# Reviewing a minibinder interface with SdhE

The target was FAD assembly factor SdhE from Psychrobacter arcticus.

Target sequence: MTINNQPEPTNEQRRIIYQARRGLKELDFYFEPYIKELYLTAEAAEQESFAQMLTHEDPDLLDYFTNQSRPEDDAMWALVNKIKTWRHSKSLS

Starting binder sequence: SEERRRAGEEAAEEVERAILNGDYETAERIFIIILTVYNEPVYHYQALFALMFILGDDALDLQSEYVKAIREGDPEKLLESFRKLLEAARRR

Structure prediction before any mutation:
Amino acid sequence: MTINNQPEPTNEQRRIIYQARRGLKELDFYFEPYIKELYLTAEAAEQESFAQMLTHEDPDLLDYFTNQSRPEDDAMWALVNKIKTWRHSKSLS
Amino acid sequence: SEERRRAGEEAAEEVERAILNGDYETAERIFIIILTVYNEPVYHYQALFALMFILGDDALDLQSEYVKAIREGDPEKLLESFRKLLEAARRR
């Protein structure tokens, strides 16, 4: 198996991965493991929810990941928690 | 300078490692250095993320107090809230 076990991204998926790199280390802390390891093999509905999450402003996103607020959409909130859980599970390993 | 930036980044990583290893005395000591010498919000968030990992959903009010202290730029409140979070982590 190669170092990266993700499938080759489409052009649209590559655009989403680019948008996920916010340049704010606080957000990249969570988004980098997700885009490297989970995004490309996620179900299409989850990928769409992620794309929608990335349209939110950085202050709102930071609020989600620091437990200060949640997005209105339940599927998006579940995705925030999945991303948090994934990052923290890697810290335990 | 680049050397100062690197030193601040190394200090923040050291606080993170100390927290994850349960060495809260070292974490506090280095955190005070960060507040007085480097004082950048990214370092304060990095420490919070390590504490959030240890605490999970415990002490949510204290986690919010810490975030507010970062946003207000109040170093005394930030240190006080950090100490409260460390005490909560000790109780785990």

All structures and effects on binding described here were computed rather than measured.

## The central helix and its flanks

Round 1 made the edit F49K in binder helix 3, where the phenylalanine had rested against target E26, F29, Y30 and T66. Predicted affinity fell sharply, and the starting design remained the current lead. The variant could not be placed reliably on the target. Lysine probably suited this partly aromatic patch poorly, since burying a charge means stripping away the water around it.

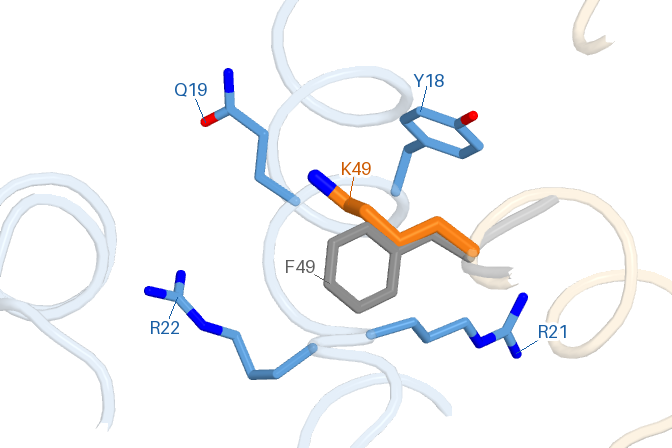
F49K near target Y18, Q19, R21 and R22, with the old binder laid onto the new pose, the old side chain gray, the new one orange and target residues blue. The close-ups each come from a single predicted structure, whose polar contacts are dashed; a bond that most other predictions lack is treated as absent in the text.

Round 2 combined E9Q in helix 1 with S64Q in helix 4. Binder E9 had formed a salt bridge with target K25, and binder S64 a hydrogen bond with target Q68. The pair ranked lower and was dropped. No dependable binding geometry emerged, so the cost may have come from neutralizing the glutamate, lengthening the serine, or both.

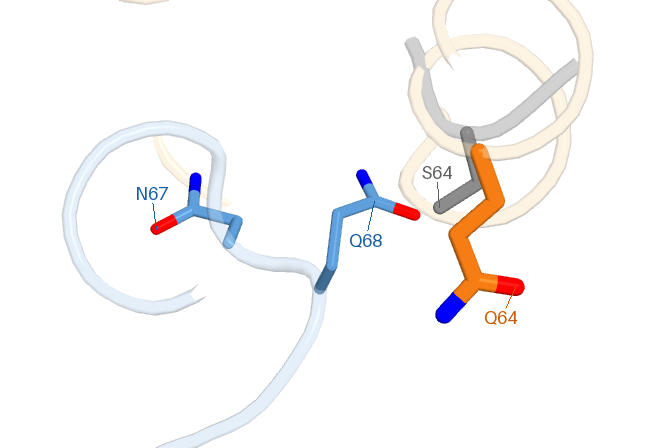
S64Q beside target N67 and Q68.

Round 3 brought E10A in helix 1 together with P41S and M52D in helix 3. On the binder, E10 had no lasting target contact, P41 grazed target E26, and M52 lay against target T66. Predicted affinity rose, and all three edits entered the current lead.

The new S41 hydrogen-bonded to target E26, while D52 formed a salt bridge with target K84 and a hydrogen bond with target N67. Binder D57 also replaced Q63 as a hydrogen-bond partner of that asparagine. Better polar pairing plausibly helped, although this round could not divide the credit among the edits.

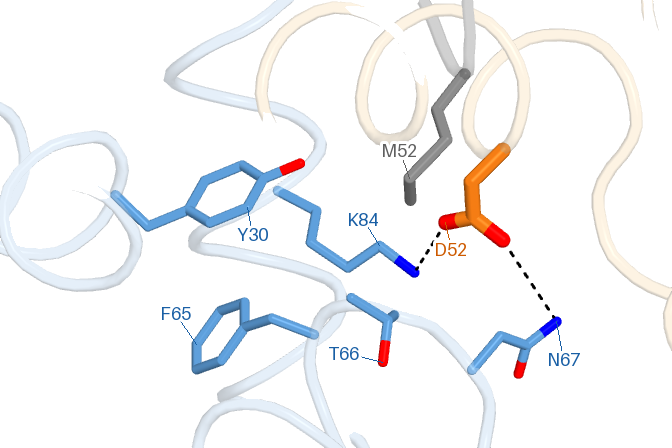
M52D among target Y30, F65, T66, N67 and K84.

Round 4 tested Q46L alone, at a helix 3 position that leaned on target F29. The modelled interface improved, and the leucine was carried forward. It touched the same ring, probably offering a better nonpolar partner than the glutamine amide had. Elsewhere, binder E16, D52 and F53 gained packing against target H88, T66 and K84, respectively, while the hydrogen bonds from binder S41 and D52 disappeared.

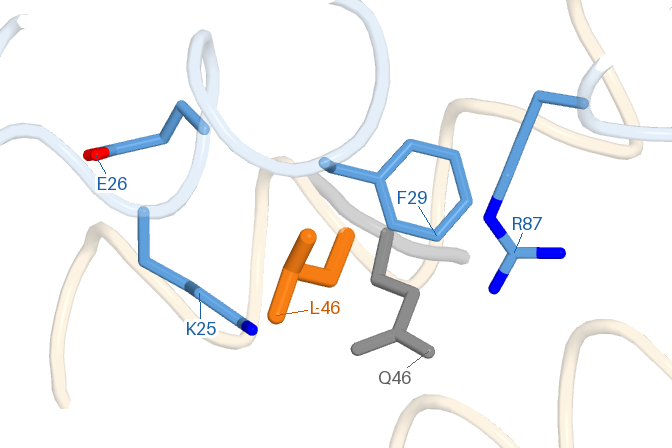
Q46L with target K25, E26, F29 and R87.

## Around target H88 and the aromatic patch

Round 5 introduced L20N in helix 1, where the leucine had touched target H88 and L92. Predicted affinity was essentially unchanged, and the current lead kept its leucine. The asparagine touched only target L92, and binder E16 lost its contacts with target H88. Gains elsewhere, including a restored hydrogen bond from binder S41 to target E26, may have offset those losses.

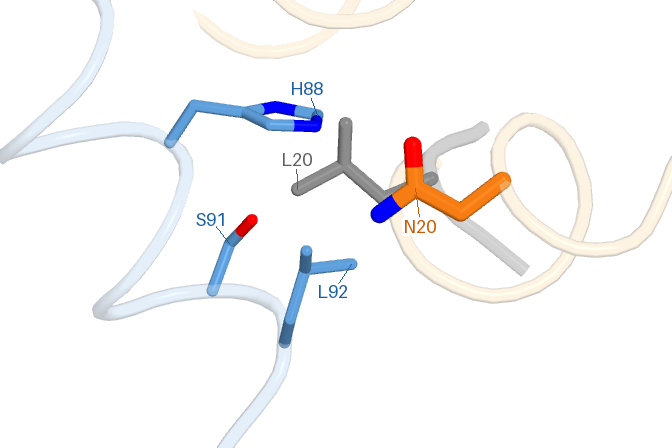
L20N beside target H88, S91 and L92.

Round 6 changed helix 3 with L48H, F49L and F53Y. Binder L48 had contacted target T66, F49 had covered the patch around target F29 and Y30, and F53 had rested on target K84, T85 and H88. The modelled interface deteriorated greatly, and the edits were discarded.

Binder H48 kept the packing and added a hydrogen bond to the backbone of target T66. Binder L49 met target Y30, F65 and T66, with a backbone hydrogen bond to target H88, while binder Y53 retained only target H88. Reduced coverage of the target helix bearing K84 and T85 may have mattered, but no single edit could be blamed.

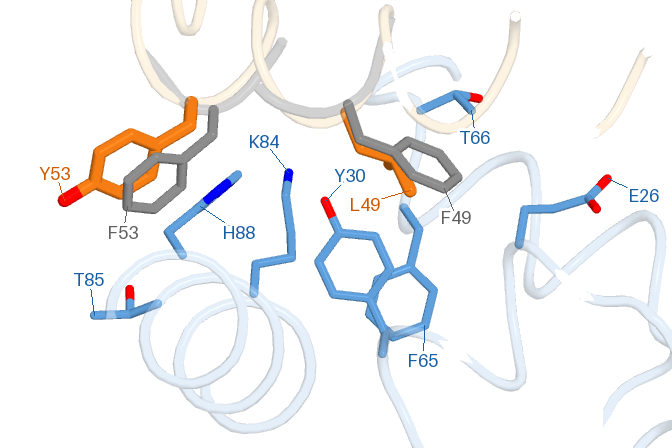
F49L and F53Y with target E26, Y30, F65, T66, K84, T85 and H88.

Round 7 made the single edit E16F in helix 1. The glutamate had a salt bridge with target R87, hydrogen bonds with target H88 and S91, and packing against target F29, H88 and S91. Predicted affinity decreased, so the glutamate stayed. The phenylalanine still reached target F29 and S91 but made none of the polar interactions, suggesting that nonpolar bulk could not replace them.

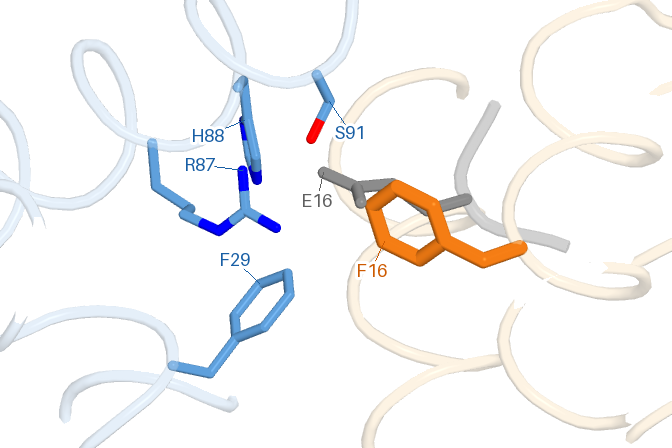
E16F among target F29, R87, H88 and S91.

Round 8 paired E16Y with L46V, altering both that polar network and the leucine against target F29. This variant ranked far lower and was set aside. Its position on the target was too uncertain for contacts to be assigned. Tyrosine removed the charge facing target R87, and valine is shorter and less favorable in helices than leucine, so either could have contributed.

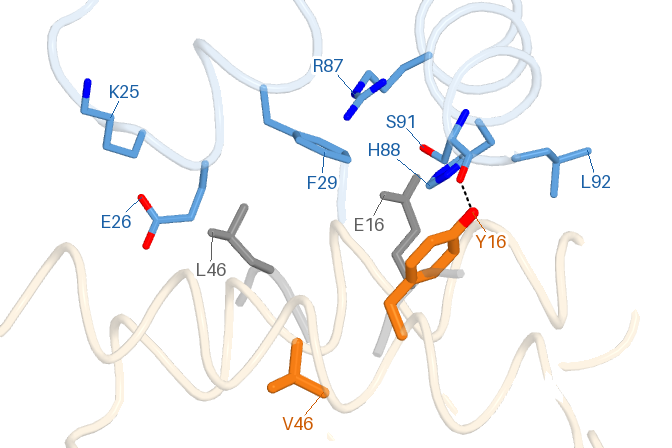
E16Y and L46V with target K25, E26, F29, R87, H88, S91 and L92.

Round 9 combined N21S in helix 1 with F49I in helix 3. Binder N21 had no persistent partner, whereas F49 still sat against target E26, F29, Y30 and T66. Predicted affinity increased, and this design became the current lead.

Binder S21 only brushed target L92. The isoleucine kept target Y30 and T66 but exchanged E26 and F29 for F65 and K84. Helix 1 contacts shifted too: binder E9 reached target F29, binder R17 reached target S91, and binder R5 came near the similarly charged target K25. The compact, branched isoleucine may have fitted the patch better, though its effect was not separated from that of N21S.

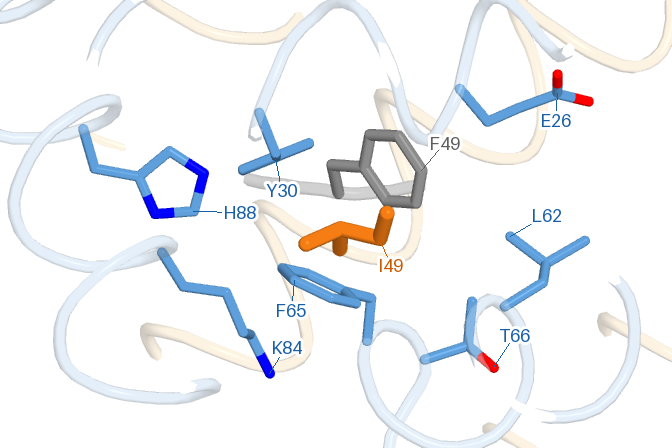
F49I among target E26, Y30, L62, F65, T66, K84 and H88.

## The charged and polar rim

Round 10 made the edits R5E, I32K and P75E in helices 1, 2 and 5. Binder R5 had been close to target K25, while the other two had no regular target contact. The variant ranked about level with the current lead and was not adopted. Binder E5 turned the like-charge pairing into a salt bridge, but binder D57 lost its bridge to target R70, and binder V42 left target F29. These changes may have cancelled out, or an exposed salt bridge may simply have been worth little.

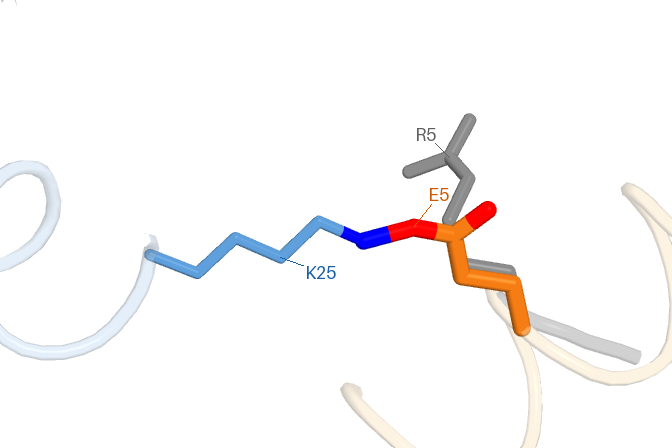
R5E beside target K25.

Round 11 joined R17N in helix 1 to D52Q in helix 3. The arginine had lain against target S91, and the aspartate had a hydrogen bond with target N67 and a salt bridge with target K84. Predicted affinity fell steeply, and neither edit was kept. No trustworthy arrangement of the complex was found. Losing the charge opposite target K84 was a plausible cause, but so was shortening binder residue 17.

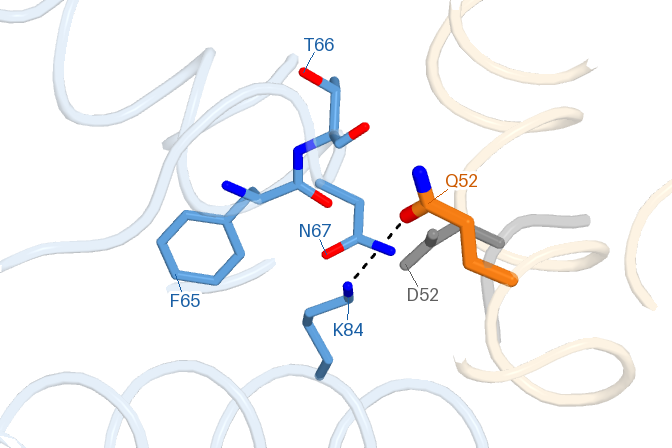
D52Q with target F65, T66, N67 and K84.

Round 12 tested S41P, restoring the starting residue early in helix 3. In the current lead, the serine only skimmed target E26. The modelled interface deteriorated markedly, so serine was retained.

Proline made the same marginal contact, which left the result unexplained by the position's own interactions. Farther away, binder I49 lost target K84, and binder D57 lost its hydrogen bond to target N67. Proline's constrained backbone may have changed how the helix sat. This isolated reversal suggested that P41S had contributed in round 3.

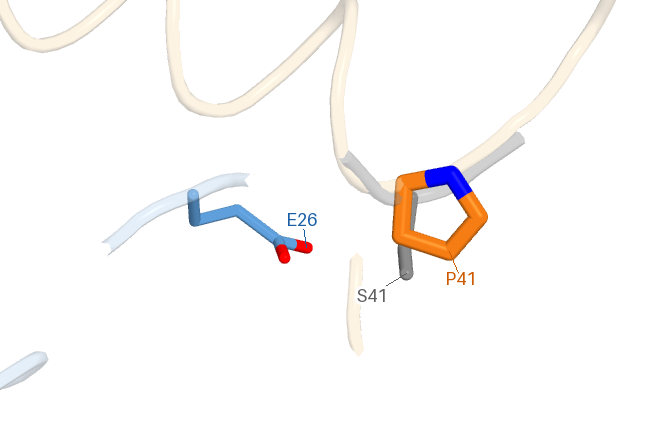
S41P beside target E26.

Round 13 combined E16W, F53T and Q63N across helices 1, 3 and 4. Binder E16 had paired with target R87, F53 had covered target T85 and H88, and Q63 had made only glancing contact with target N67 and Q68. The combination ranked far below the current lead and was dropped. With no reliable placement to inspect, the likely causes were the missing negative charge at binder position 16 and the smaller packing surface at 53, though neither was isolated here.

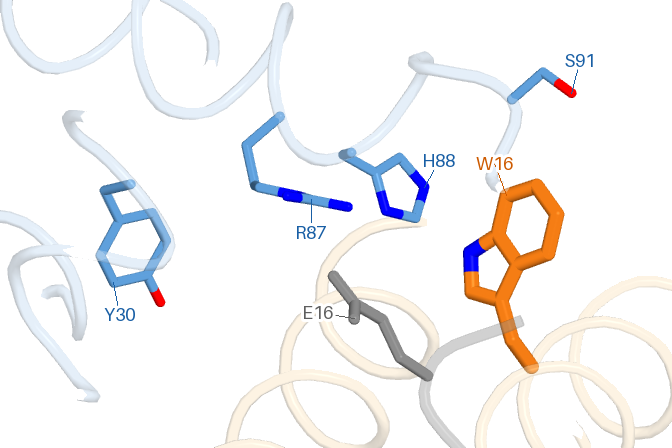
E16W among target Y30, R87, H88 and S91.

## The surface around target F29 and Y30

Round 14 restored two starting residues through L46Q and I49F, and added R92Q at the binder's end. Binder L46 had touched target F29, I49 had contacted target Y30, F65, T66 and K84, and R92 had no stable partner. Together the edits were expected to reduce affinity greatly, and the current lead stood.

Binder Q46 still met target F29, F49 traded target K84 for F29, and Q92 stayed out of contact. Binder E9 lost both its salt bridge with target K25 and its contact with target F29. The result was consistent with round 4's preference for leucine, and the larger ring may also have disturbed the seating of helix 1.

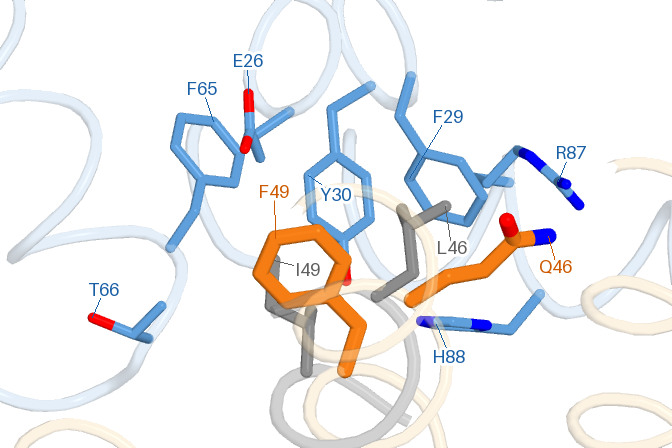
I49F and L46Q with target E26, F29, Y30, F65, T66, R87 and H88.

Round 15 introduced I49S, F53H and Q63D. The isoleucine had occupied the patch at target Y30 and F65, the phenylalanine had lain on target T85 and H88, and the glutamine had scarcely reached target N67 and Q68. Predicted affinity decreased by a wide margin, and the edits were rejected.

Binder S49 hydrogen-bonded to target Y30 and H88 but no longer touched target F65, T66 or K84. Binder H53 kept the old ring's partners, and binder D63 hydrogen-bonded to target N67. The added bonds apparently could not make up for the lost packing, or for binder E9 again losing its interactions.

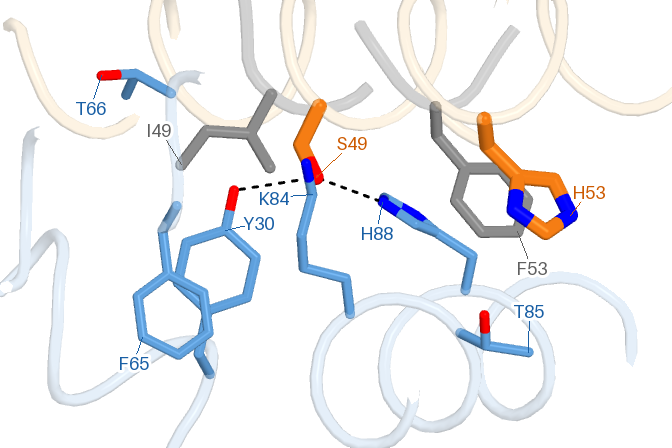
I49S and F53H among target Y30, F65, T66, K84, T85 and H88.

Round 16 paired E9Y with I49F. The glutamate had formed a salt bridge with target K25 and touched target F29, while the isoleucine had met target Y30, F65, T66 and K84. The design ranked lower and was not kept. Binder Y9 rested on target K25 without a charge pair, and F49 returned to its starting partners, giving up target F65 and K84. Either change could have accounted for the decline.

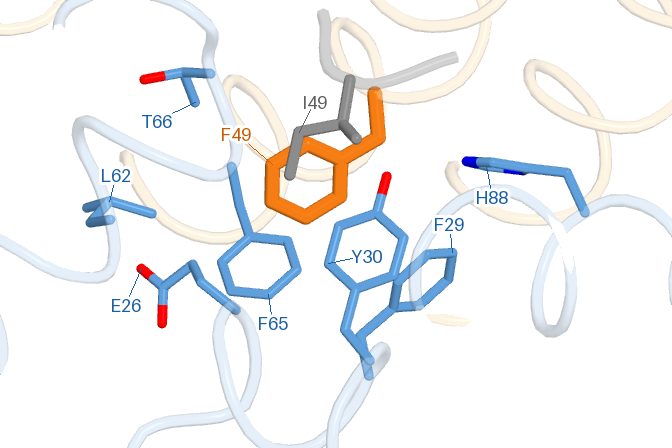
I49F with target E26, F29, Y30, L62, F65, T66 and H88.

## The whole interface

The best design came from round 9 and carried E10A, N21S, P41S, Q46L, F49I and M52D. It ranked far higher than the starting binder, and its interface was predicted with moderate confidence.

Final binder sequence: SEERRRAGEAAAEEVERAILSGDYETAERIFIIILTVYNESVYHYLALIALDFILGDDALDLQSEYVKAIREGDPEKLLESFRKLLEAARRR

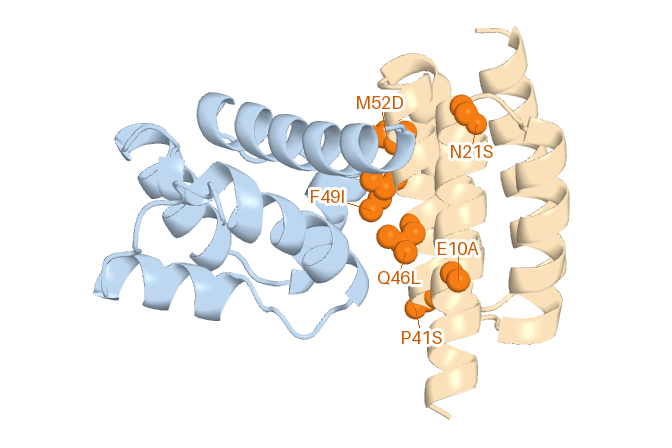
The whole final complex, with the target pale blue, the binder pale orange and side chains that differ from the start shown as orange spheres.

The predictions favored a nonpolar face on binder helix 3: L46 against target F29, I49 against target Y30, F65, T66 and K84, and F53 against target T85 and H88. Leucine at 46 had support from a single edit, whereas I49 and F53 were judged only in combinations. Binder V42, Y45 and L48 completed this face.

Around it, the predictions favored acidic binder residues opposite basic target residues: E9 with K25, E16 with R87, and D52 with K84, of which only E16 was tested alone. Serine was strongly preferred to proline at binder position 41. Helix 4 added largely untested contacts, from binder D57 to target N67 and R70, from binder S64 and V67 to target Q68, and from binder R71 to target D63.

The clearest binder residues to avoid were lysine at 49, proline at 41 and phenylalanine at 16. Combinations that removed one of the paired acids or put serine at 49 also lowered predicted affinity. Overall, the predictions favored keeping the nonpolar center and its surrounding charge pairs over trading them for extra hydrogen bonds.